# DUF3006 domain-containing protein (Deinococcus): nanobody optimization

The target is a DUF3006 domain-containing protein from Deinococcus, and the binder is a nanobody.

Target sequence: MADRFVIERFEEDLVVIEWHDRSLDLPRVWLPQAAQEGDHLKVIAKDGHVTFEIDAAATQQALQANQQALNALNAKDDGGDLDL

Starting nanobody sequence: QVQLVESGGGLVQPGGSLRLSCAASGSISKYNAMGWYRQAPGKQRELVAHIILGIITDYADSVKGRFTISRDNAKNTVYLQMNSLKPEDTAVYYCNEARLIGENEGTVAFSDDGSWGQGTQVTVSS

The two are predicted to dock like this:
């Protein structure tokens, strides 16, 4: 199963990334300048280098899945009161 | 300033297994890669496997599917499980720790001044 690295938030010189149930804080300058909160990252290790890339497809899938889950909760007849 | 102690090498028959250990102590970098290199007589030292930031693994093509690198963060120990060993795996295996250094936006490299262990001999022979 592929690991999912998700940008949780930026804090000055650092970025907080969620990986499984844990958080990593990495230097902001290690990430692409275009990176934003909620972006999924692809991490590639090869030939003595690590590259961080924005995974736009995974980011969009996550946004769609979250919206679908929210829509399903709002459609329930059981008094769902989740308001996001 | 990082001290690395390797263990687990030895003589094994083709098809056999060994597990190497590398215990790290001292001033271990917050952002590092640890891993294994090997060097056979008359050859250049080559990468075998890295574990990067304690979670991202990278393997040489020649060992993929046979070797597994792992790390016990509580013990600062890195393991190399070597299965399906072949005579061409015969070499001195060295543990390495290197700092991660930003090069470009989105790219990080391993430092040149990393620490090395003393090496442990692995011999695969009938």
């Amino acid at each position: 199963m592929a690991d999912r690295f998700v940008i949780e938030r930026f804090e000055e010189d650092l970025v907080v990334i969620e990986w499984h149930d844990r958080s990593l804080d990495l230097p902001r300058v290690w990430l692409p300048q275009a990176a934003q909160e909620g972006d999924h990252l692809k991490v590639i290790a090869k030939d003595g280098h690590v590259t961080f890339e924005i995974d736009a497809a995974a980011t969009q899938q996550a946004l769609q899945a979250n919206q679908q889950a929210l829509n399903a909760l709002n459609a329930k007849d059981d008094g769902g009161d989740l308001d996001l | 300033q990082v001290q690395l102690v390797e263990s687990g090498g030895g003589l094994v028959q083709p098809g056999g297994s060994l597990r190497l250990s590398c215990a790290a102590s001292g001033s271990i970098s917050k952002y590092n890669a640890m891993g294994w290199y090997r060097q056979a007589p008359g050859k250049q030292r080559e990468l075998v496997a890295h574990i990067i930031l304690g979670i991202i693994t990278d393997y040489a093509d020649s060992v993929k599917g046979r070797f597994t690198i792992s790390r016990d963060n509580a013990k600062n120990t890195v393991y190399l499980q070597m299965n399906s060993l072949k005579p061409e795996d015969t070499a001195v295996y060295y543990c390495n720790e290197a700092r991660l250094i930003g090069e470009n936006e989105g790219t990080v490299a391993f430092s040149d001044d990393g620490s090395w262990g003393q090496g442990t001999q692995v011999t695969v022979s009938s």

The structures and binding effects described here come from structure-based prediction; none of them was measured.

## 1. L53R + E105Y

The first round changed L53 in CDR2 to arginine and E105 in CDR3 to tyrosine. The double mutant ranked far worse than the starting design, which stayed the baseline. L53 had rested against target L26, while the side chain of E105 hydrogen-bonded to the backbone of target Q33 and lay against P32 and Q33. The variant could not be placed on the target with confidence, so its new contacts can't be read. Putting a charge where leucine met leucine is a likely problem, but the round can't separate the two mutations.

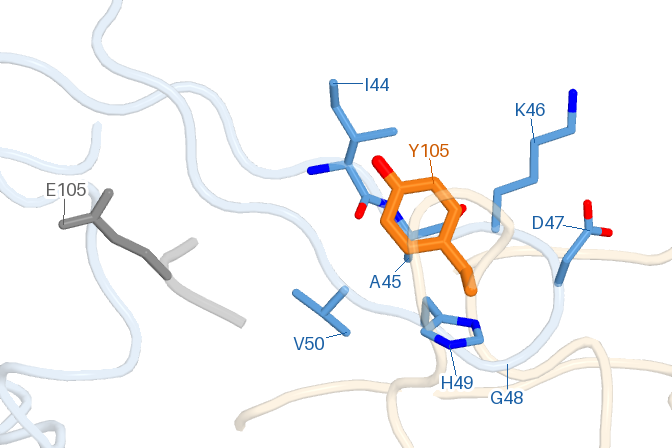
Close-up of E105Y, laid onto the earlier design's pose, with target residues I44 to V50; the old side chain is gray, the new one orange and the target blue. These views use one predicted model apiece and draw its polar contacts as dashes; the text goes by what most predictions agree on, which may be fewer bonds.

## 2. G102Y + T107S

Both mutations fell in CDR3, and together they ranked better than the baseline, so they were carried forward. G102 had made only marginal contact with target W30; Y102 lay against V29 and W30. S107 gave up the packing of T107 on target H49 and kept only light contacts, while the neighboring V108 gained contact with V50. The aromatic ring added surface that glycine lacks, which probably helped, though the pair was tested only together.

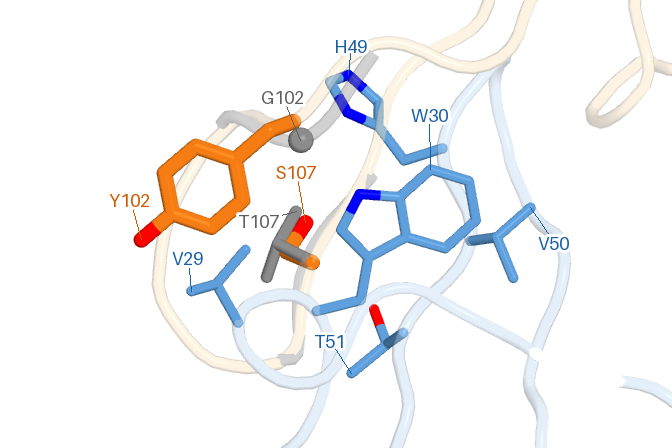
Close-up of G102Y and T107S, with target residues V29, W30, H49, V50 and T51.

## 3. S107W + A109L

Here two small CDR3 residues became large, hydrophobic ones. The result ranked about level with the baseline, which was kept. W107 packed on target V29, W30, V50 and F52, and its side chain hydrogen-bonded to the backbone of W30. L109 settled on G48. The nanobody's pose shifted, however, and Y102 lost its packing on V29 and W30. The new contacts may simply have been paid for with old ones.

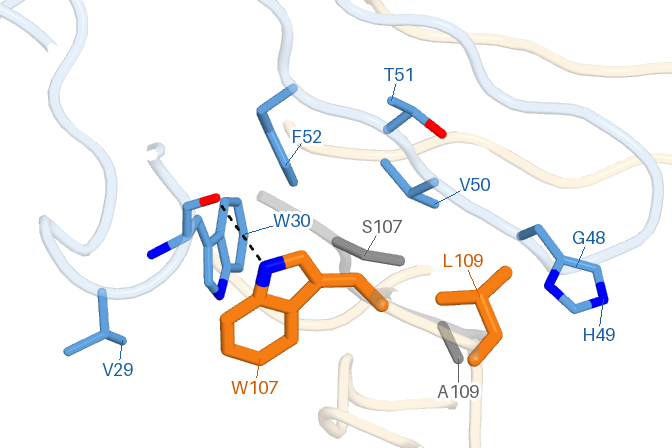
Close-up of S107W and A109L, with target residues V29, W30, G48, H49, V50, T51 and F52.

## 4. L53F + A109P

This round put phenylalanine at CDR2 position 53 and proline at CDR3 position 109. Predicted affinity was far lower, and the baseline stood. L53 had been packing on target L24 and L26, and A109 had only grazed G48 and H49. With both mutations the model gave no trustworthy placement, so there are no contacts to compare. Proline's rigid ring may have disturbed the loop, but the larger side chain at 53 could equally be at fault.

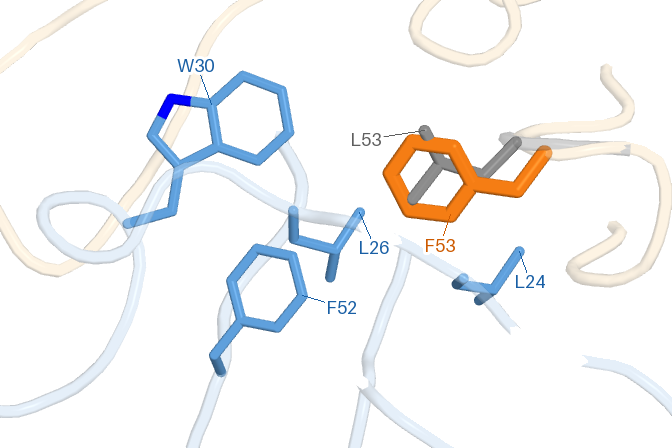
Close-up of L53F, with target residues L24, L26, W30 and F52.

## 5. I56L + Y102P

I56 in CDR2 became leucine, and Y102, introduced in round 2, became proline. The pair is predicted to bind more tightly than the baseline and replaced it. L56 kept the same packing on target F5 and V43. P102 held on to V29 but let go of W30. Elsewhere, Y31 switched its hydrogen bond from the backbone of D25 to its side chain, L53 reached W30 and I55 reached L24, while G106 lost its backbone pairing with W30. Proline may have stiffened CDR3 usefully, but the contacts don't settle the matter.

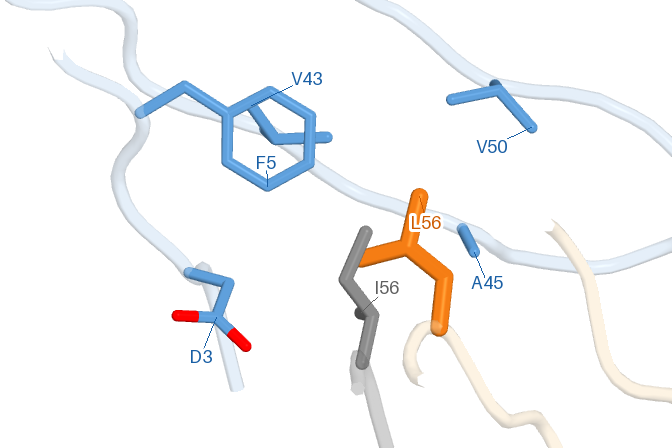
Close-up of I56L, with target residues D3, F5, V43, A45 and V50.

## 6. D58N + L100I

Asparagine replaced D58 in CDR2, and isoleucine replaced L100 in CDR3. The variant ranked worse, and the baseline was unchanged. D58 had formed a salt bridge with target K46 and a hydrogen bond to the backbone of D47, despite sitting near that residue's like charge. N58 kept only the packing on A45. I100 still lay on W30, as L100 had. Losing the negative charge opposite K46 is the likelier cause, though the mutations were not tried separately.

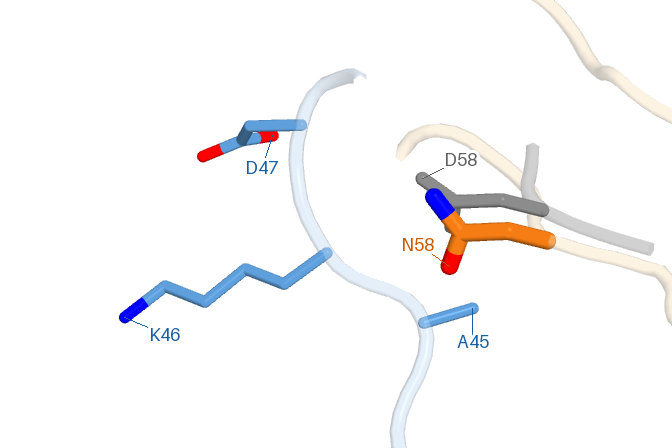
Close-up of D58N, with target residues A45, K46 and D47.

## 7. L53V + L56G + E105L

This triple mutation trimmed two CDR2 leucines and made E105 hydrophobic. It ranked far worse than the baseline, which was retained. L53 had packed on target F5 and W30, and L56 on F5 and V43; neither V53 nor G56 kept a lasting contact. L105 lay on P32 and Q33 but lost the hydrogen bond to the Q33 backbone. D58 also lost its salt bridge with K46. The shrunken hydrophobic surface in CDR2 probably mattered, but the three effects can't be divided.

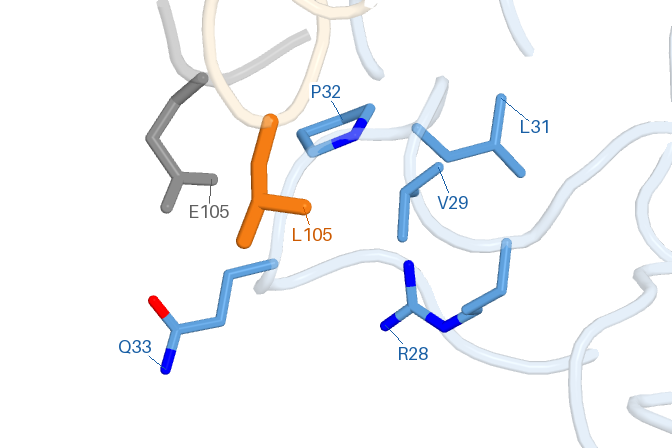
Close-up of E105L, with target residues R28, V29, L31, P32 and Q33.

## 8. Y31R + L56N

Y31 in CDR1 became arginine and L56 in CDR2 became asparagine. Predicted affinity dropped steeply, leaving the baseline in place. Y31 had packed on target D25, L26, P27 and W30 and hydrogen-bonded to D25. R31 kept only a hydrogen bond to the D25 backbone, and N56 merely brushed F5 and V43. Both mutations put polar groups where hydrophobic contact had been, which plausibly explains the loss.

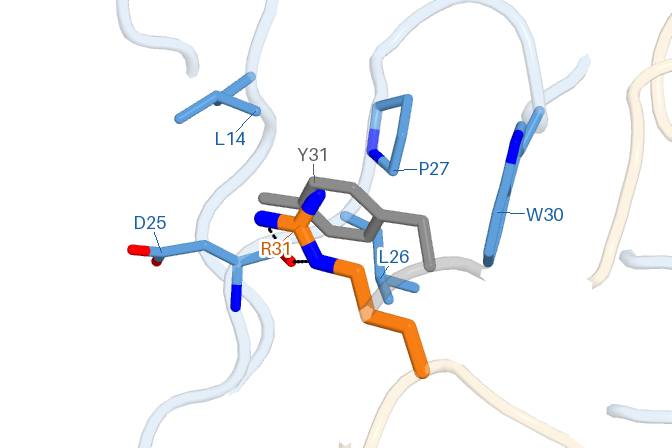
Close-up of Y31R, with target residues L14, D25, L26, P27 and W30.

## 9. I55V + D58L + F110L

Two CDR2 positions and one in CDR3 changed together, and the outcome ranked worse than the baseline, which stayed. V55 kept target W19 and L24 but lost F5. L58 exchanged the salt bridge with K46 for packing on V43, A45 and V50. L110 matched F110, packing on G48 and pairing with its backbone. Hydrophobic contact at 58 apparently didn't make up for the lost charge, although the shorter V55 may have contributed.

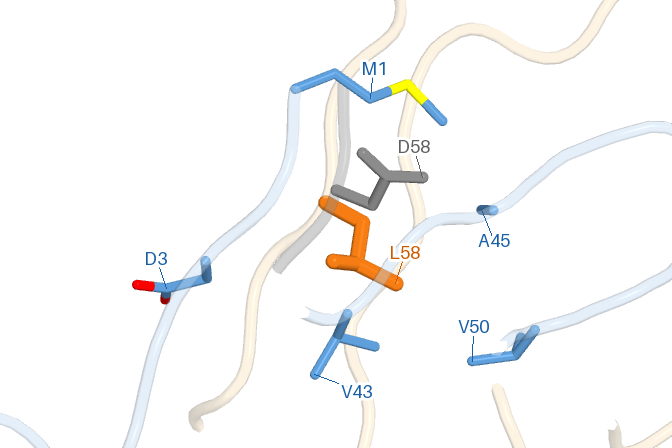
Close-up of D58L, with the old binder laid onto the new pose and target residues M1, D3, V43, A45 and V50.

## 10. Y31F + E103P

Phenylalanine took the place of Y31, and proline that of E103 in CDR3. The pair is predicted to bind far more weakly, so the baseline held. F31 kept all of the tyrosine's packing and added target L14, but lost the hydrogen bond to D25. P103 lost a hydrogen bond to H49 and packed on V29 and W30 instead, while P102 came away from V29. The missing hydroxyl at 31 is one plausible cause; a second proline beside P102 is another.

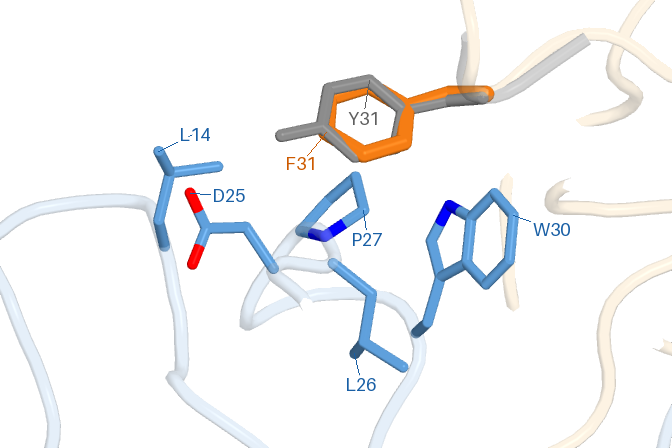
Close-up of Y31F, with target residues L14, D25, L26, P27 and W30.

## 11. K30T + I55Y

K30 in CDR1 became threonine and I55 in CDR2 became tyrosine. This variant ranked far worse, and the baseline was kept. K30 had formed a salt bridge with target D25; T30 made no lasting contact. Y55 packed on D3, F5 and W19 but missed L24. Y31 also lost its hydrogen bond to D25, and L53 its contact with W30. Removing the positive charge facing D25 probably hurt, with an unknown share due to Y55.

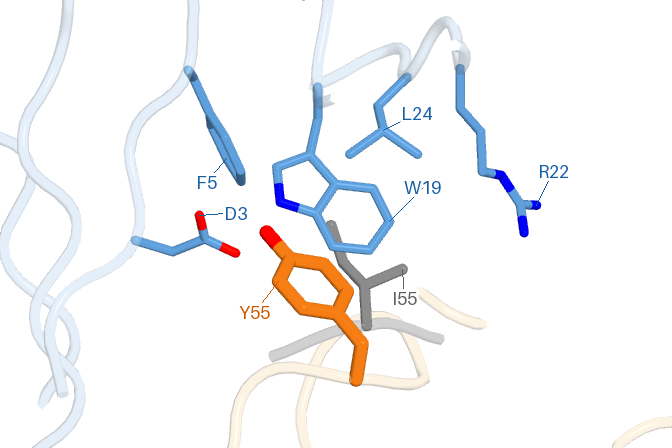
Close-up of I55Y, with target residues D3, F5, W19, R22 and L24.

## 12. Y31W + S107F + F110Y

Three positions in CDR1 and CDR3 each received a new aromatic residue. The combination ranked worse than the baseline, which remained. W31 packed on target L14, P27 and W30 and hydrogen-bonded to the D25 backbone, but left L26. F107 gained packing on W30, V50 and F52. Y110, by contrast, lost both the packing on G48 and the backbone pairing with it, and D58 lost its salt bridge with K46. Extra aromatic surface seemingly couldn't offset those losses.

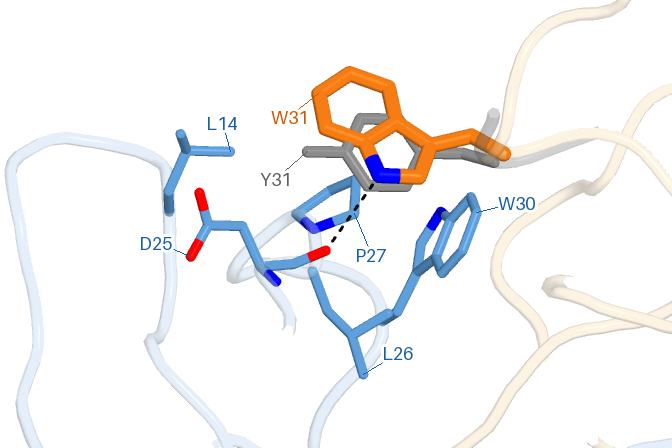
Close-up of Y31W, with target residues L14, D25, L26, P27 and W30.

## 13. E103V + E105D + S107T

These CDR3 mutations removed one acid, shortened another and restored the starting threonine at 107. The set ranked better and became the new baseline. V103 lost the hydrogen bond to target H49 and only skimmed that residue. D105 kept the hydrogen bond to the Q33 backbone and packed on P32 rather than Q33. T107 still made only light contacts. The shorter acid may hold its bond with less flexibility, but the contacts alone don't explain the gain.

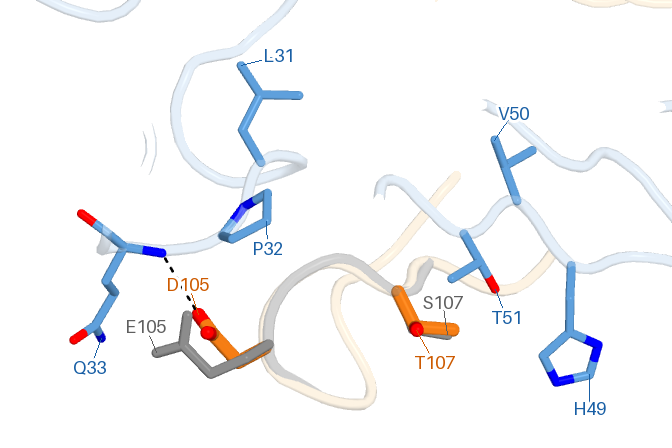
Close-up of E105D and S107T, with target residues L31, P32, Q33, H49, V50 and T51.

## 14. Y31M + P102I

Methionine replaced Y31 and isoleucine replaced P102. Predicted affinity was far lower than the baseline's, and nothing was carried forward. M31 still packed on target L26, P27 and W30, but the hydrogen bond to D25 was gone. I102 touched V29 just as P102 had, while L53 lost W30. Methionine has no hydroxyl to replace the tyrosine's, a likely part of the loss; the proline's removal may be another.

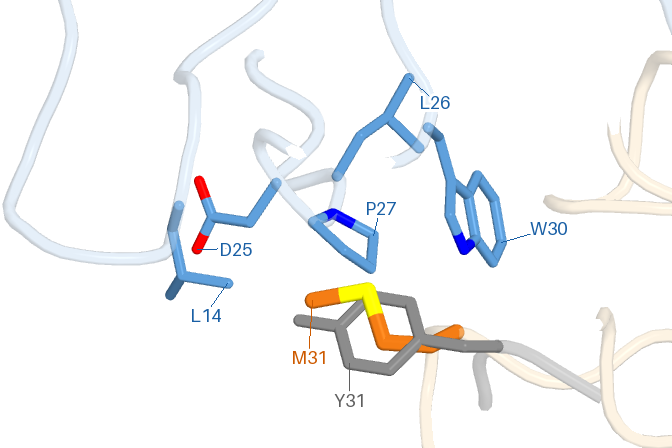
Close-up of Y31M, with target residues L14, D25, L26, P27 and W30.

## 15. I55M + G106W

I55 became methionine and G106, in CDR3, became tryptophan. The variant ranked worse, so the baseline was not replaced. I55 had packed on target F5, W19 and L24; M55 kept only W19. W106 preserved the glycine's backbone pairing with F52, yet its large side chain found no packing of its own. The poorer fit at 55 is a reasonable explanation, though the bulk at 106 can't be ruled out.

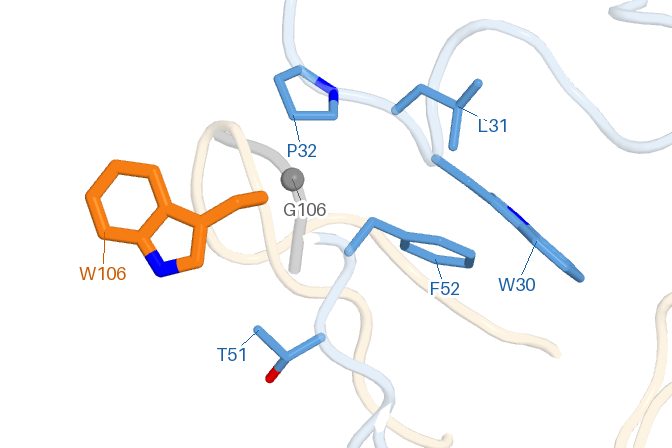
Close-up of G106W, with target residues W30, L31, P32, T51 and F52.

## 16. K30R + T57F + G106R

This round combined an arginine at 30, a phenylalanine at CDR2 position 57 and an arginine at 106. It ranked about even with the baseline, which was kept. R30 maintained the salt bridge with target D25, and F57 touched A45 only lightly. R106 kept the backbone pairing with F52, packed on T51 and formed a new salt bridge with E53. Pinning down a long, flexible side chain has a cost, which may have cancelled the benefit.

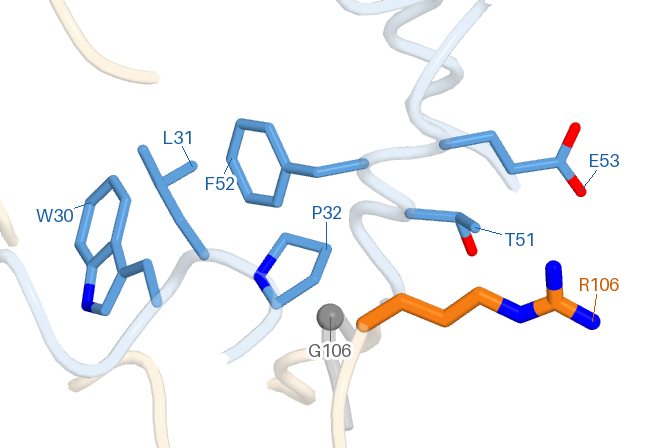
Close-up of G106R, with target residues W30, L31, P32, T51, F52 and E53.

## 17. L56I + F110I

Isoleucine went in at both 56 and 110. The change made no real difference to the ranking, and the baseline stood. I56 packed on target F5 and V43, as L56 had, and also reached V50 and F52. I110 kept the packing on G48 and the backbone pairing with it. Swapping one hydrophobic side chain for another of similar character at 56 was probably close to neutral.

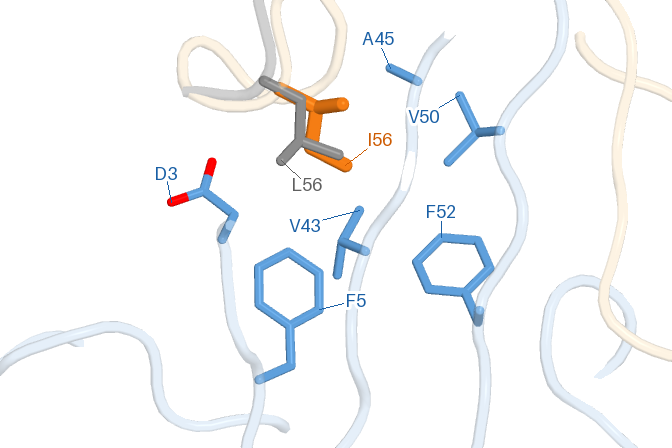
Close-up of L56I, with target residues D3, F5, V43, A45, V50 and F52.

## Final design

The best design was the baseline set in round 13. It differs from the start by I56L, G102P, E103V and E105D, and is predicted to bind far more tightly.

Final nanobody sequence: QVQLVESGGGLVQPGGSLRLSCAASGSISKYNAMGWYRQAPGKQRELVAHIILGILTDYADSVKGRFTISRDNAKNTVYLQMNSLKPEDTAVYYCNEARLIPVNDGTVAFSDDGSWGQGTQVTVSS

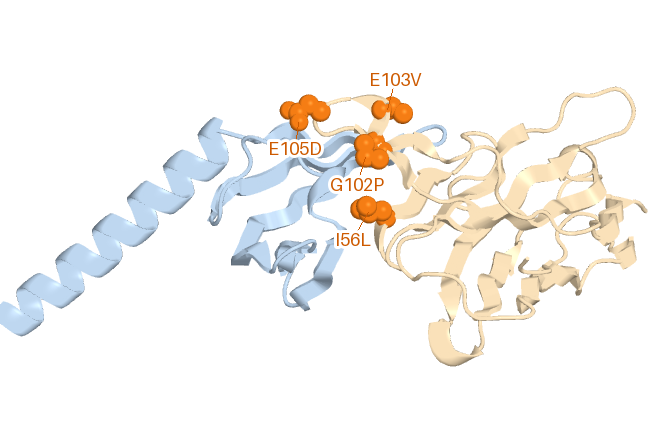
The whole final complex, with the target in pale blue, the binder in pale orange and the side chains that differ from the start as orange spheres.

## What this target wants from a binder

The predictions favor a hydrophobic CDR2 set against target F5, W19, L24, L26, W30 and V43. Leucine at 53 and isoleucine at 55 did best: every replacement tried there sat in a variant that ranked worse, always alongside other mutations. Position 56 accepts leucine or isoleucine, while glycine and asparagine lost the contact.

Around that patch, charge and polarity should match the target. Position 30 needs a positive charge for D25. Tyrosine is favored at 31, where it combines packing with a hydrogen bond to D25; arginine, phenylalanine, tryptophan and methionine all appeared in losing combinations. Aspartate at 58 suits K46, and a short acid at 105 keeps the bond to the Q33 backbone.

In CDR3, proline at 102 is favored over tyrosine, though it was never tested alone. The hydrogen bond from E103 to H49 seems dispensable. Position 107 tolerates small residues or tryptophan, and 110 should preserve the backbone pairing with G48, as phenylalanine, leucine and isoleucine did.

What to avoid, on these predictions, is polar or undersized side chains in the CDR2 patch, loss of charge at 30 or 58, and bulk added to CDR3 that finds little to pack against or displaces existing contacts.